Editing a minibinder against a bacterial DUF1844 protein

The target was a bacterial protein containing a DUF1844 domain. Its site comprised two helices, bearing both hydrophobic and acidic side chains, and a loop containing two prolines.

Target sequence: MNFSTFVISLSTQALMHLGEIPSPLTGNVERDFAVAKQMIDILGMLRDKSRGNLDEQEARLMEDVLYDLRMRYVEVIKKK

Starting minibinder, 86 residues: MDPIIFFLKALINFLEREVEKKNPDDKEAKKQIEEIKELLEKYNKSGDKKYAKKIIEKLLKILPPYGYNRLFELILEFFKDKLENA

The binder faced this site with its first and fourth helices, and each round edited the best design so far. All structures and effects came from comparing computer predictions, and none was measured.

1. F6L and F72L were predicted to diminish binding. In the binder's first helix, Phe6 had rested against target Thr12, Met16, Pro24 and Leu25, while Phe72 in the fourth had met target Leu15 and Ile21. With two smaller leucines the binder could not be placed reliably, and neither edit could be blamed alone.

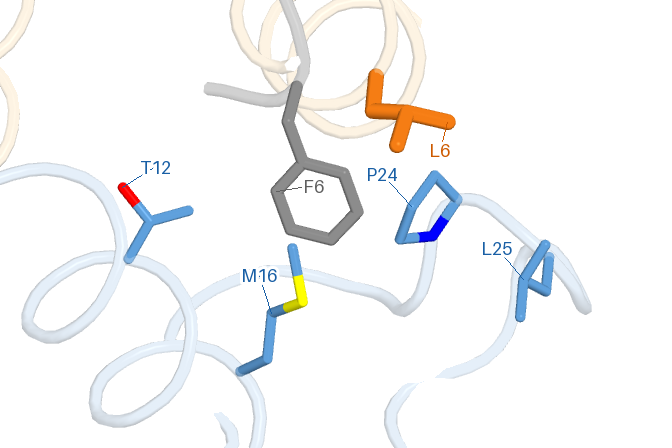
F6L is shown with the old side chain gray, the new one orange, and target Thr12, Met16, Pro24 and Leu25 blue. Each close-up shows one of several predicted models, with close polar atoms joined by dashes; the text follows the consensus of the predictions, so the two can differ.

2. Pairing N13Y with F72Y diminished predicted binding. Binder Asn13, in the first helix, had touched target Pro22 and hydrogen-bonded to the backbone of Ser23. Tyrosine may have disrupted that bond or, at position 72, brought a hydroxyl into hydrophobic surroundings, but the variant's placement was too uncertain to tell.

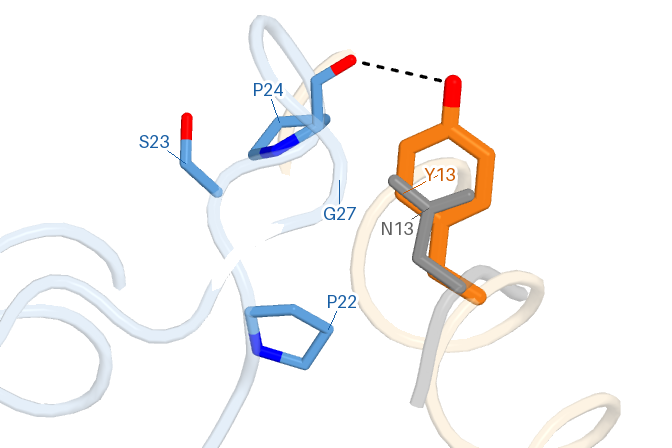
N13Y appears beside target Pro22, Ser23, Pro24 and Gly27.

3. R70K and I75V, both in the fourth helix, were expected to diminish binding. Binder Arg70 had only grazed target Asp68 and Arg72, whereas Ile75 had leaned on target Ile8. Although both edits were chemically conservative, no dependable complex emerged, and the starting design stayed.

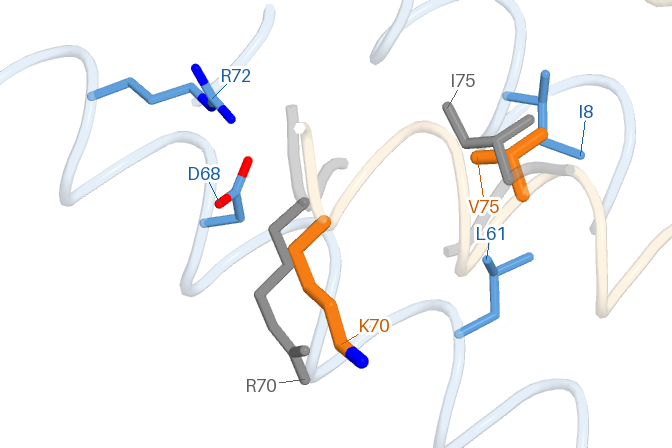
I75V and R70K are drawn with target Ile8, Leu61, Asp68 and Arg72.

4. K9L with A10G was predicted to boost binding greatly, and both first-helix edits were carried forward. Binder Leu9 settled against target Pro24, which lysine had only brushed. Gly10 gave up most of alanine's contact with target Ile21 and Pro24, and binder Phe6 lost target Met16. Leucine plausibly suited the nonpolar proline ring, while glycine may have made room for the loop, though their contributions were not separated.

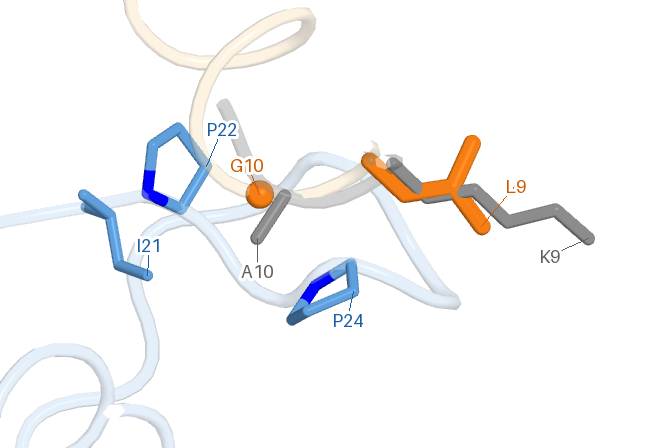
A10G and K9L are shown with target Ile21, Pro22 and Pro24.

5. Together, F6E, N13D and F78Y sharply diminished predicted binding. Binder Phe78, in the fourth helix, had lain among target Ser4, Ile8, Gln57 and Leu61. The edits added a hydroxyl there and two negative charges near the target's loop, whose prolines and backbone carbonyls would probably be poor partners for them. No trustworthy arrangement was available to check this.

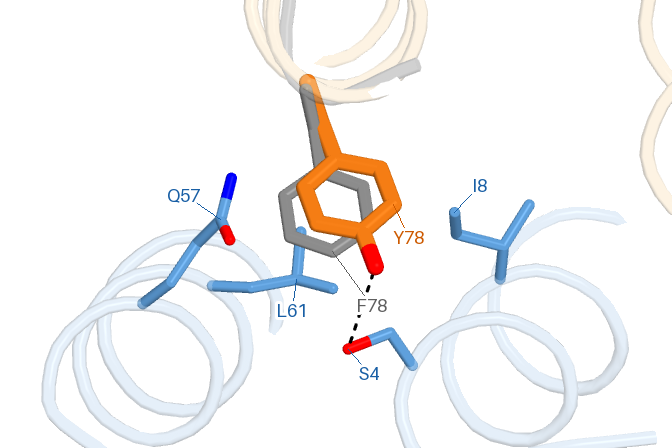
F78Y appears among target Ser4, Ile8, Gln57 and Leu61.

6. N13R and L74R were predicted to boost binding, and both were kept. Binder Arg13 stretched along target Pro22, Pro24 and Gly27. Asparagine had by then bonded to the backbone of both Ser23 and Pro24, and arginine retained the latter bond. In the fourth helix, Arg74 preserved leucine's contact with target Asp64 and added a salt bridge. Either the longer reach or the charge pairing could have helped.

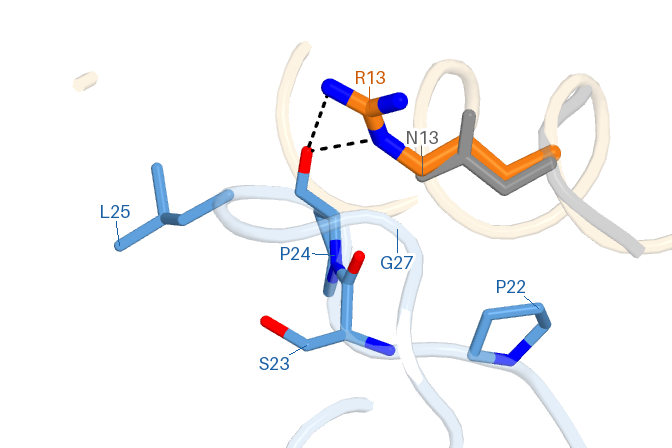
N13R is drawn beside target Pro22, Ser23, Pro24, Leu25 and Gly27.

7. With R17E and I75V, computed binding was diminished. Binder residue 17, in the first helix, still met target Pro22, and Val75 still met target Ile8, so these contacts did not explain the decline. Valine had now appeared in two unfavorable pairs, hinting that isoleucine's extra carbon mattered.

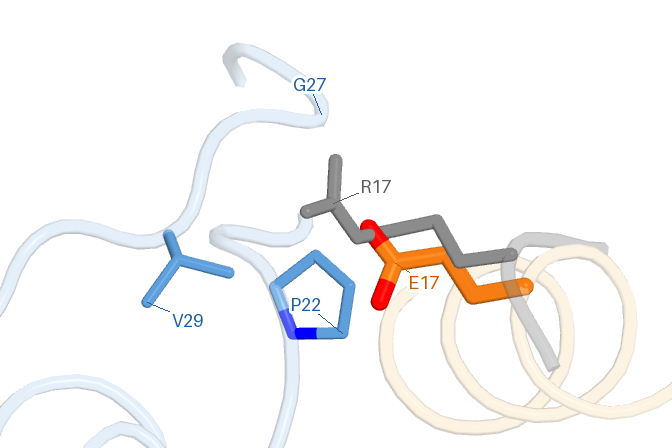
R17E is shown near target Pro22, Gly27 and Val29.

8. The combination of F6W, R70A and F79W was predicted to diminish binding. Binder Trp6 held target Pro24 and Leu25 but lost Thr12, and Trp79 in the fourth helix lost phenylalanine's contact with target Ile8. Position 70 had no consistent partner before or after. The larger rings may have fitted poorly where phenylalanine had sufficed.

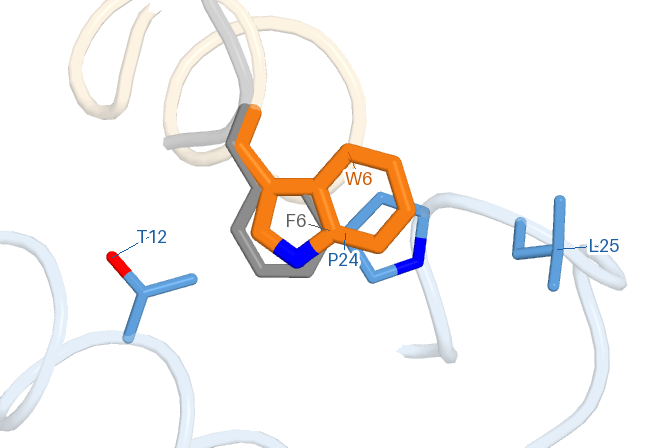
F6W appears with target Thr12, Pro24 and Leu25.

9. L71W plus I75S diminished modelled binding by a wide margin. Binder Leu71, in the fourth helix, had nestled among target Leu15, Val65, Asp68 and Leu69. Tryptophan traded Leu69 for Ser11, and neighboring binder Phe72 lost target Leu15, suggesting crowding. Ser75 merely skimmed target Ile8 and Leu61, probably being too small and polar to replace isoleucine.

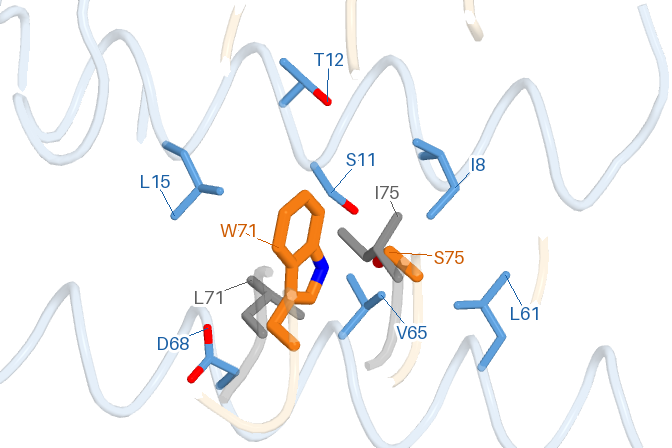
L71W and I75S are drawn with target residues including Ile8, Ser11, Leu15, Leu61, Val65 and Asp68.

10. P3Y, L71H and R74L were expected to diminish binding severely. In the first helix, Tyr3 added target Met1 to proline's contacts with Thr5 and Ser9. Binder His71 kept leucine's partners and hydrogen-bonded to target Ser11 and Asp68, while Leu74 surrendered the salt bridge to target Asp64. The new bonds may not have repaid the lost charge pair and the cost of burying a polar ring.

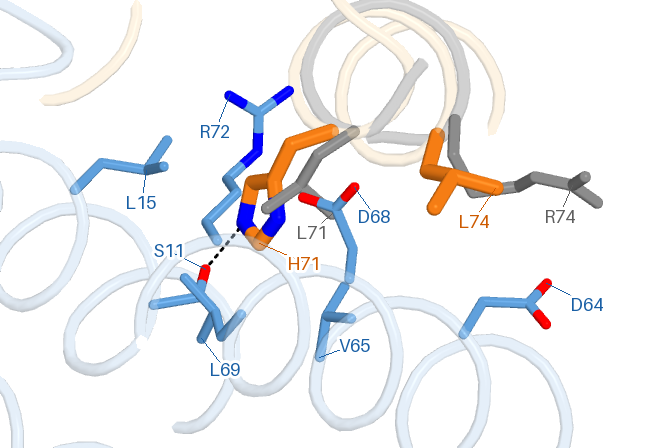
L71H and R74L are shown with target residues including Ser11, Leu15, Asp64 and Asp68.

11. I4M, L71V and F72M boosted predicted binding, and all three joined the best design so far. Binder Val71 retained target Leu15, Asp68 and Leu69 but released Val65. Met72 kept target Ile21 and exchanged Leu15 for Glu20, while Met4 in the first helix lost isoleucine's contact with target Thr5. A compact residue beside a flexible one perhaps fitted better, although the contacts alone did not account for the gain.

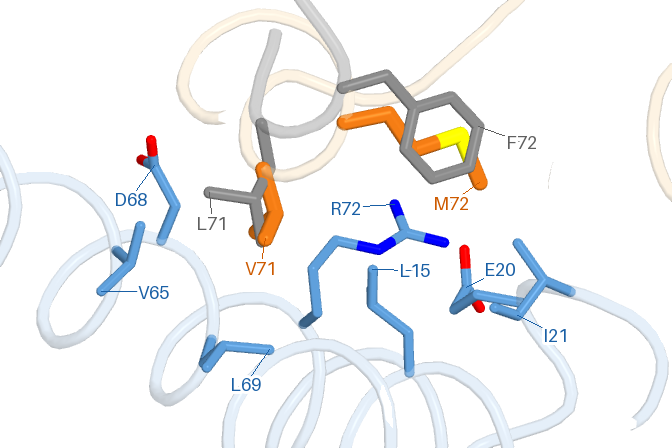
L71V and F72M appear with target residues including Leu15, Glu20, Ile21, Val65, Asp68 and Leu69.

12. R17M and E57R left predicted binding essentially unchanged and were not adopted. Binder Met17 stayed against target Pro22 but lost Val29, and position 57, in the third helix, had no lasting target contact in either form. The long nonpolar stretch of Arg17 may therefore have mattered more than its positive charge.

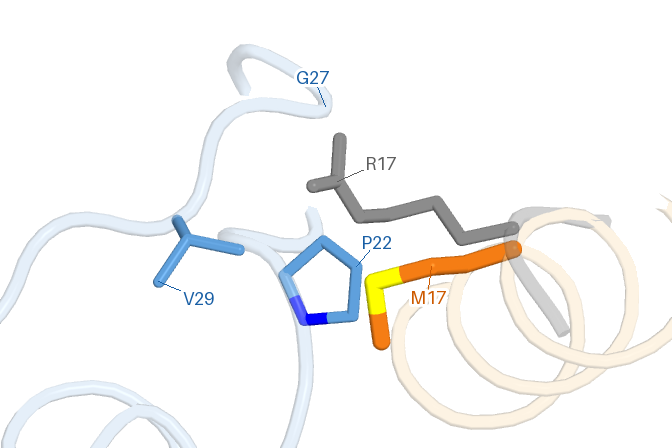
R17M is drawn near target Pro22, Gly27 and Val29.

13. For R70E, V71L and M72R, the prediction was greatly diminished binding. The binder could not be positioned with any certainty, so its new contacts were unknown. Leucine had served at position 71 earlier, which cast more suspicion on the charges: Glu70 might have repelled target Asp68, and binder Arg72 might have suited target Ile21 poorly.

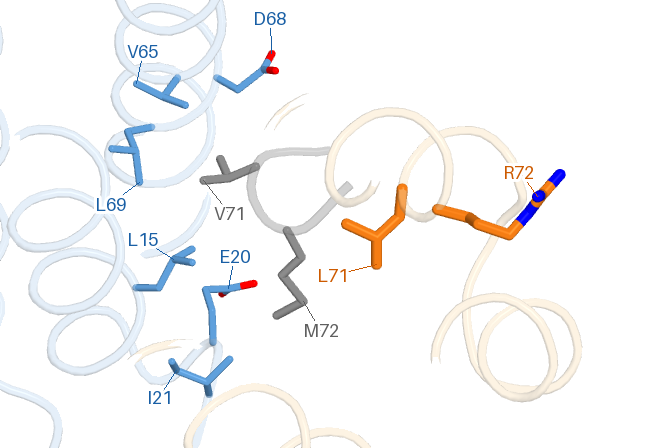
V71L and M72R, with the variant laid onto the earlier design's pose, are shown beside target Leu15, Glu20, Ile21, Val65, Asp68 and Leu69.

14. R17F, F78W and D81Q were predicted to diminish binding. Binder Phe17 lost target Val29 and scarcely reached Pro22. Trp78 kept target Ser4, Ile8 and Leu61 but lost Gln57, and adjacent binder Phe79 came away from Ile8, possibly because of the bulkier ring. Position 81, further along that helix, remained marginal to target Gln57.

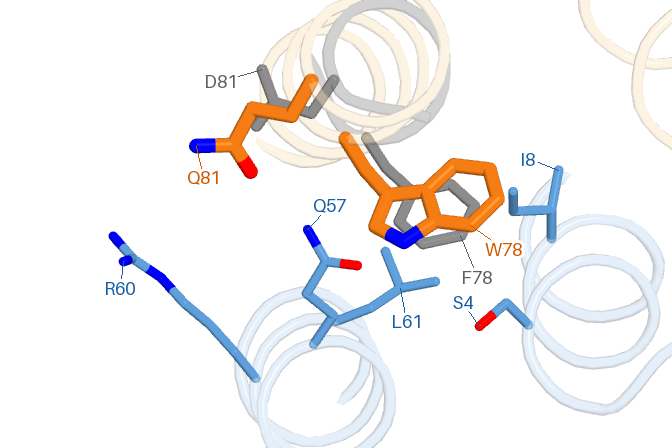
F78W and D81Q appear with target Ser4, Ile8, Gln57, Arg60 and Leu61.

15. Combining M72R with F79V strongly diminished computed binding. Binder Arg72 hydrogen-bonded to the backbone of target Glu20 but forfeited methionine's packing against Glu20 and Ile21, and Val79 hardly reached target Ile8. Binder Arg13 also lost a bond it had acquired to the backbone of target Ser23. The new polar contact seemed a poor exchange for nonpolar packing.

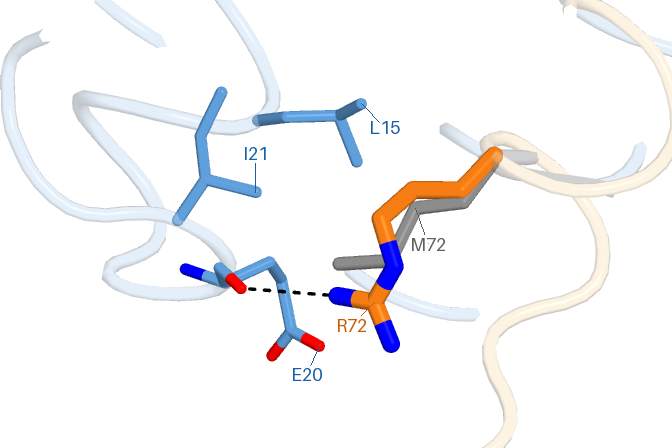
M72R is drawn beside target Leu15, Glu20 and Ile21.

16. M72F and F78A were predicted to diminish binding and were set aside. Binder Phe72 resumed its earlier contacts with target Leu15 and Ile21. Ala78 reached only target Leu61, losing Ser4, Ile8 and Gln57. Removing that ring was a likely cost, though giving up Met72 may also have contributed.

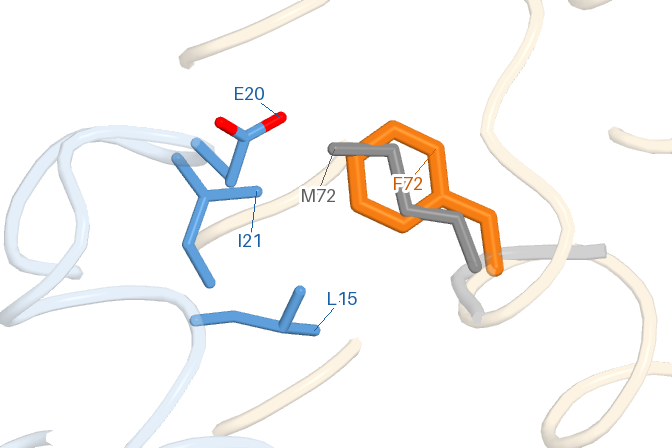
M72F is shown with target Leu15, Glu20 and Ile21.

The best design overall came from round 11 and carried I4M, K9L, A10G, N13R, L71V, F72M and L74R. It was predicted to bind far better than the starting design, with a confidently modelled interface.

Final sequence: MDPMIFFLLGLIRFLEREVEKKNPDDKEAKKQIEEIKELLEKYNKSGDKKYAKKIIEKLLKILPPYGYNRVMERILEFFKDKLENA

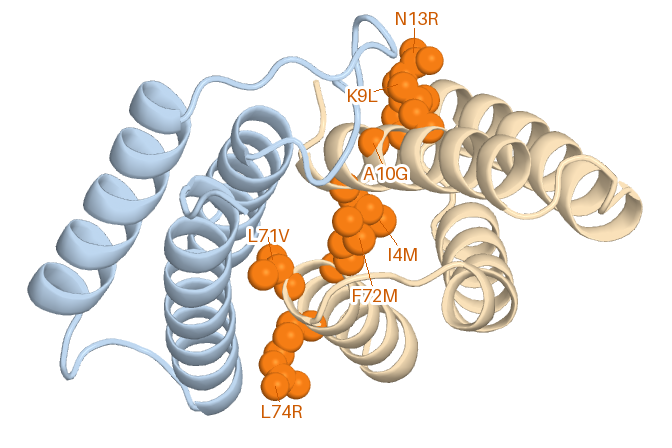
The whole final complex is shown with the target pale blue, the binder pale orange, and side chains that differ from the start as orange spheres.

Along the target's loop, the predictions favored nonpolar surfaces and hydrogen bonds to the backbone. Binder Phe6 bridged target Thr12, Pro24 and Leu25, Leu9 covered Pro24 with tiny Gly10 alongside, and Arg13 bonded to target Ser23 and Pro24. Binder Phe14 and flexible Met72 met target Ile21, while a long arginine or methionine at position 17 lay against target Pro22.

Against the target's helices, they favored a compact aliphatic residue at binder position 71, a positive Arg74 paired with target Asp64 and Asp68, and hydrophobic Ile75, Phe78 and Phe79 around target Ile8. They disfavored designs with acidic residues facing the loop, tryptophan at binder positions 6, 71, 78 or 79, polar side chains at 71 or 72, or smaller ones at 75, 78 or 79. Because every round combined edits, each of these preferences remained an inference.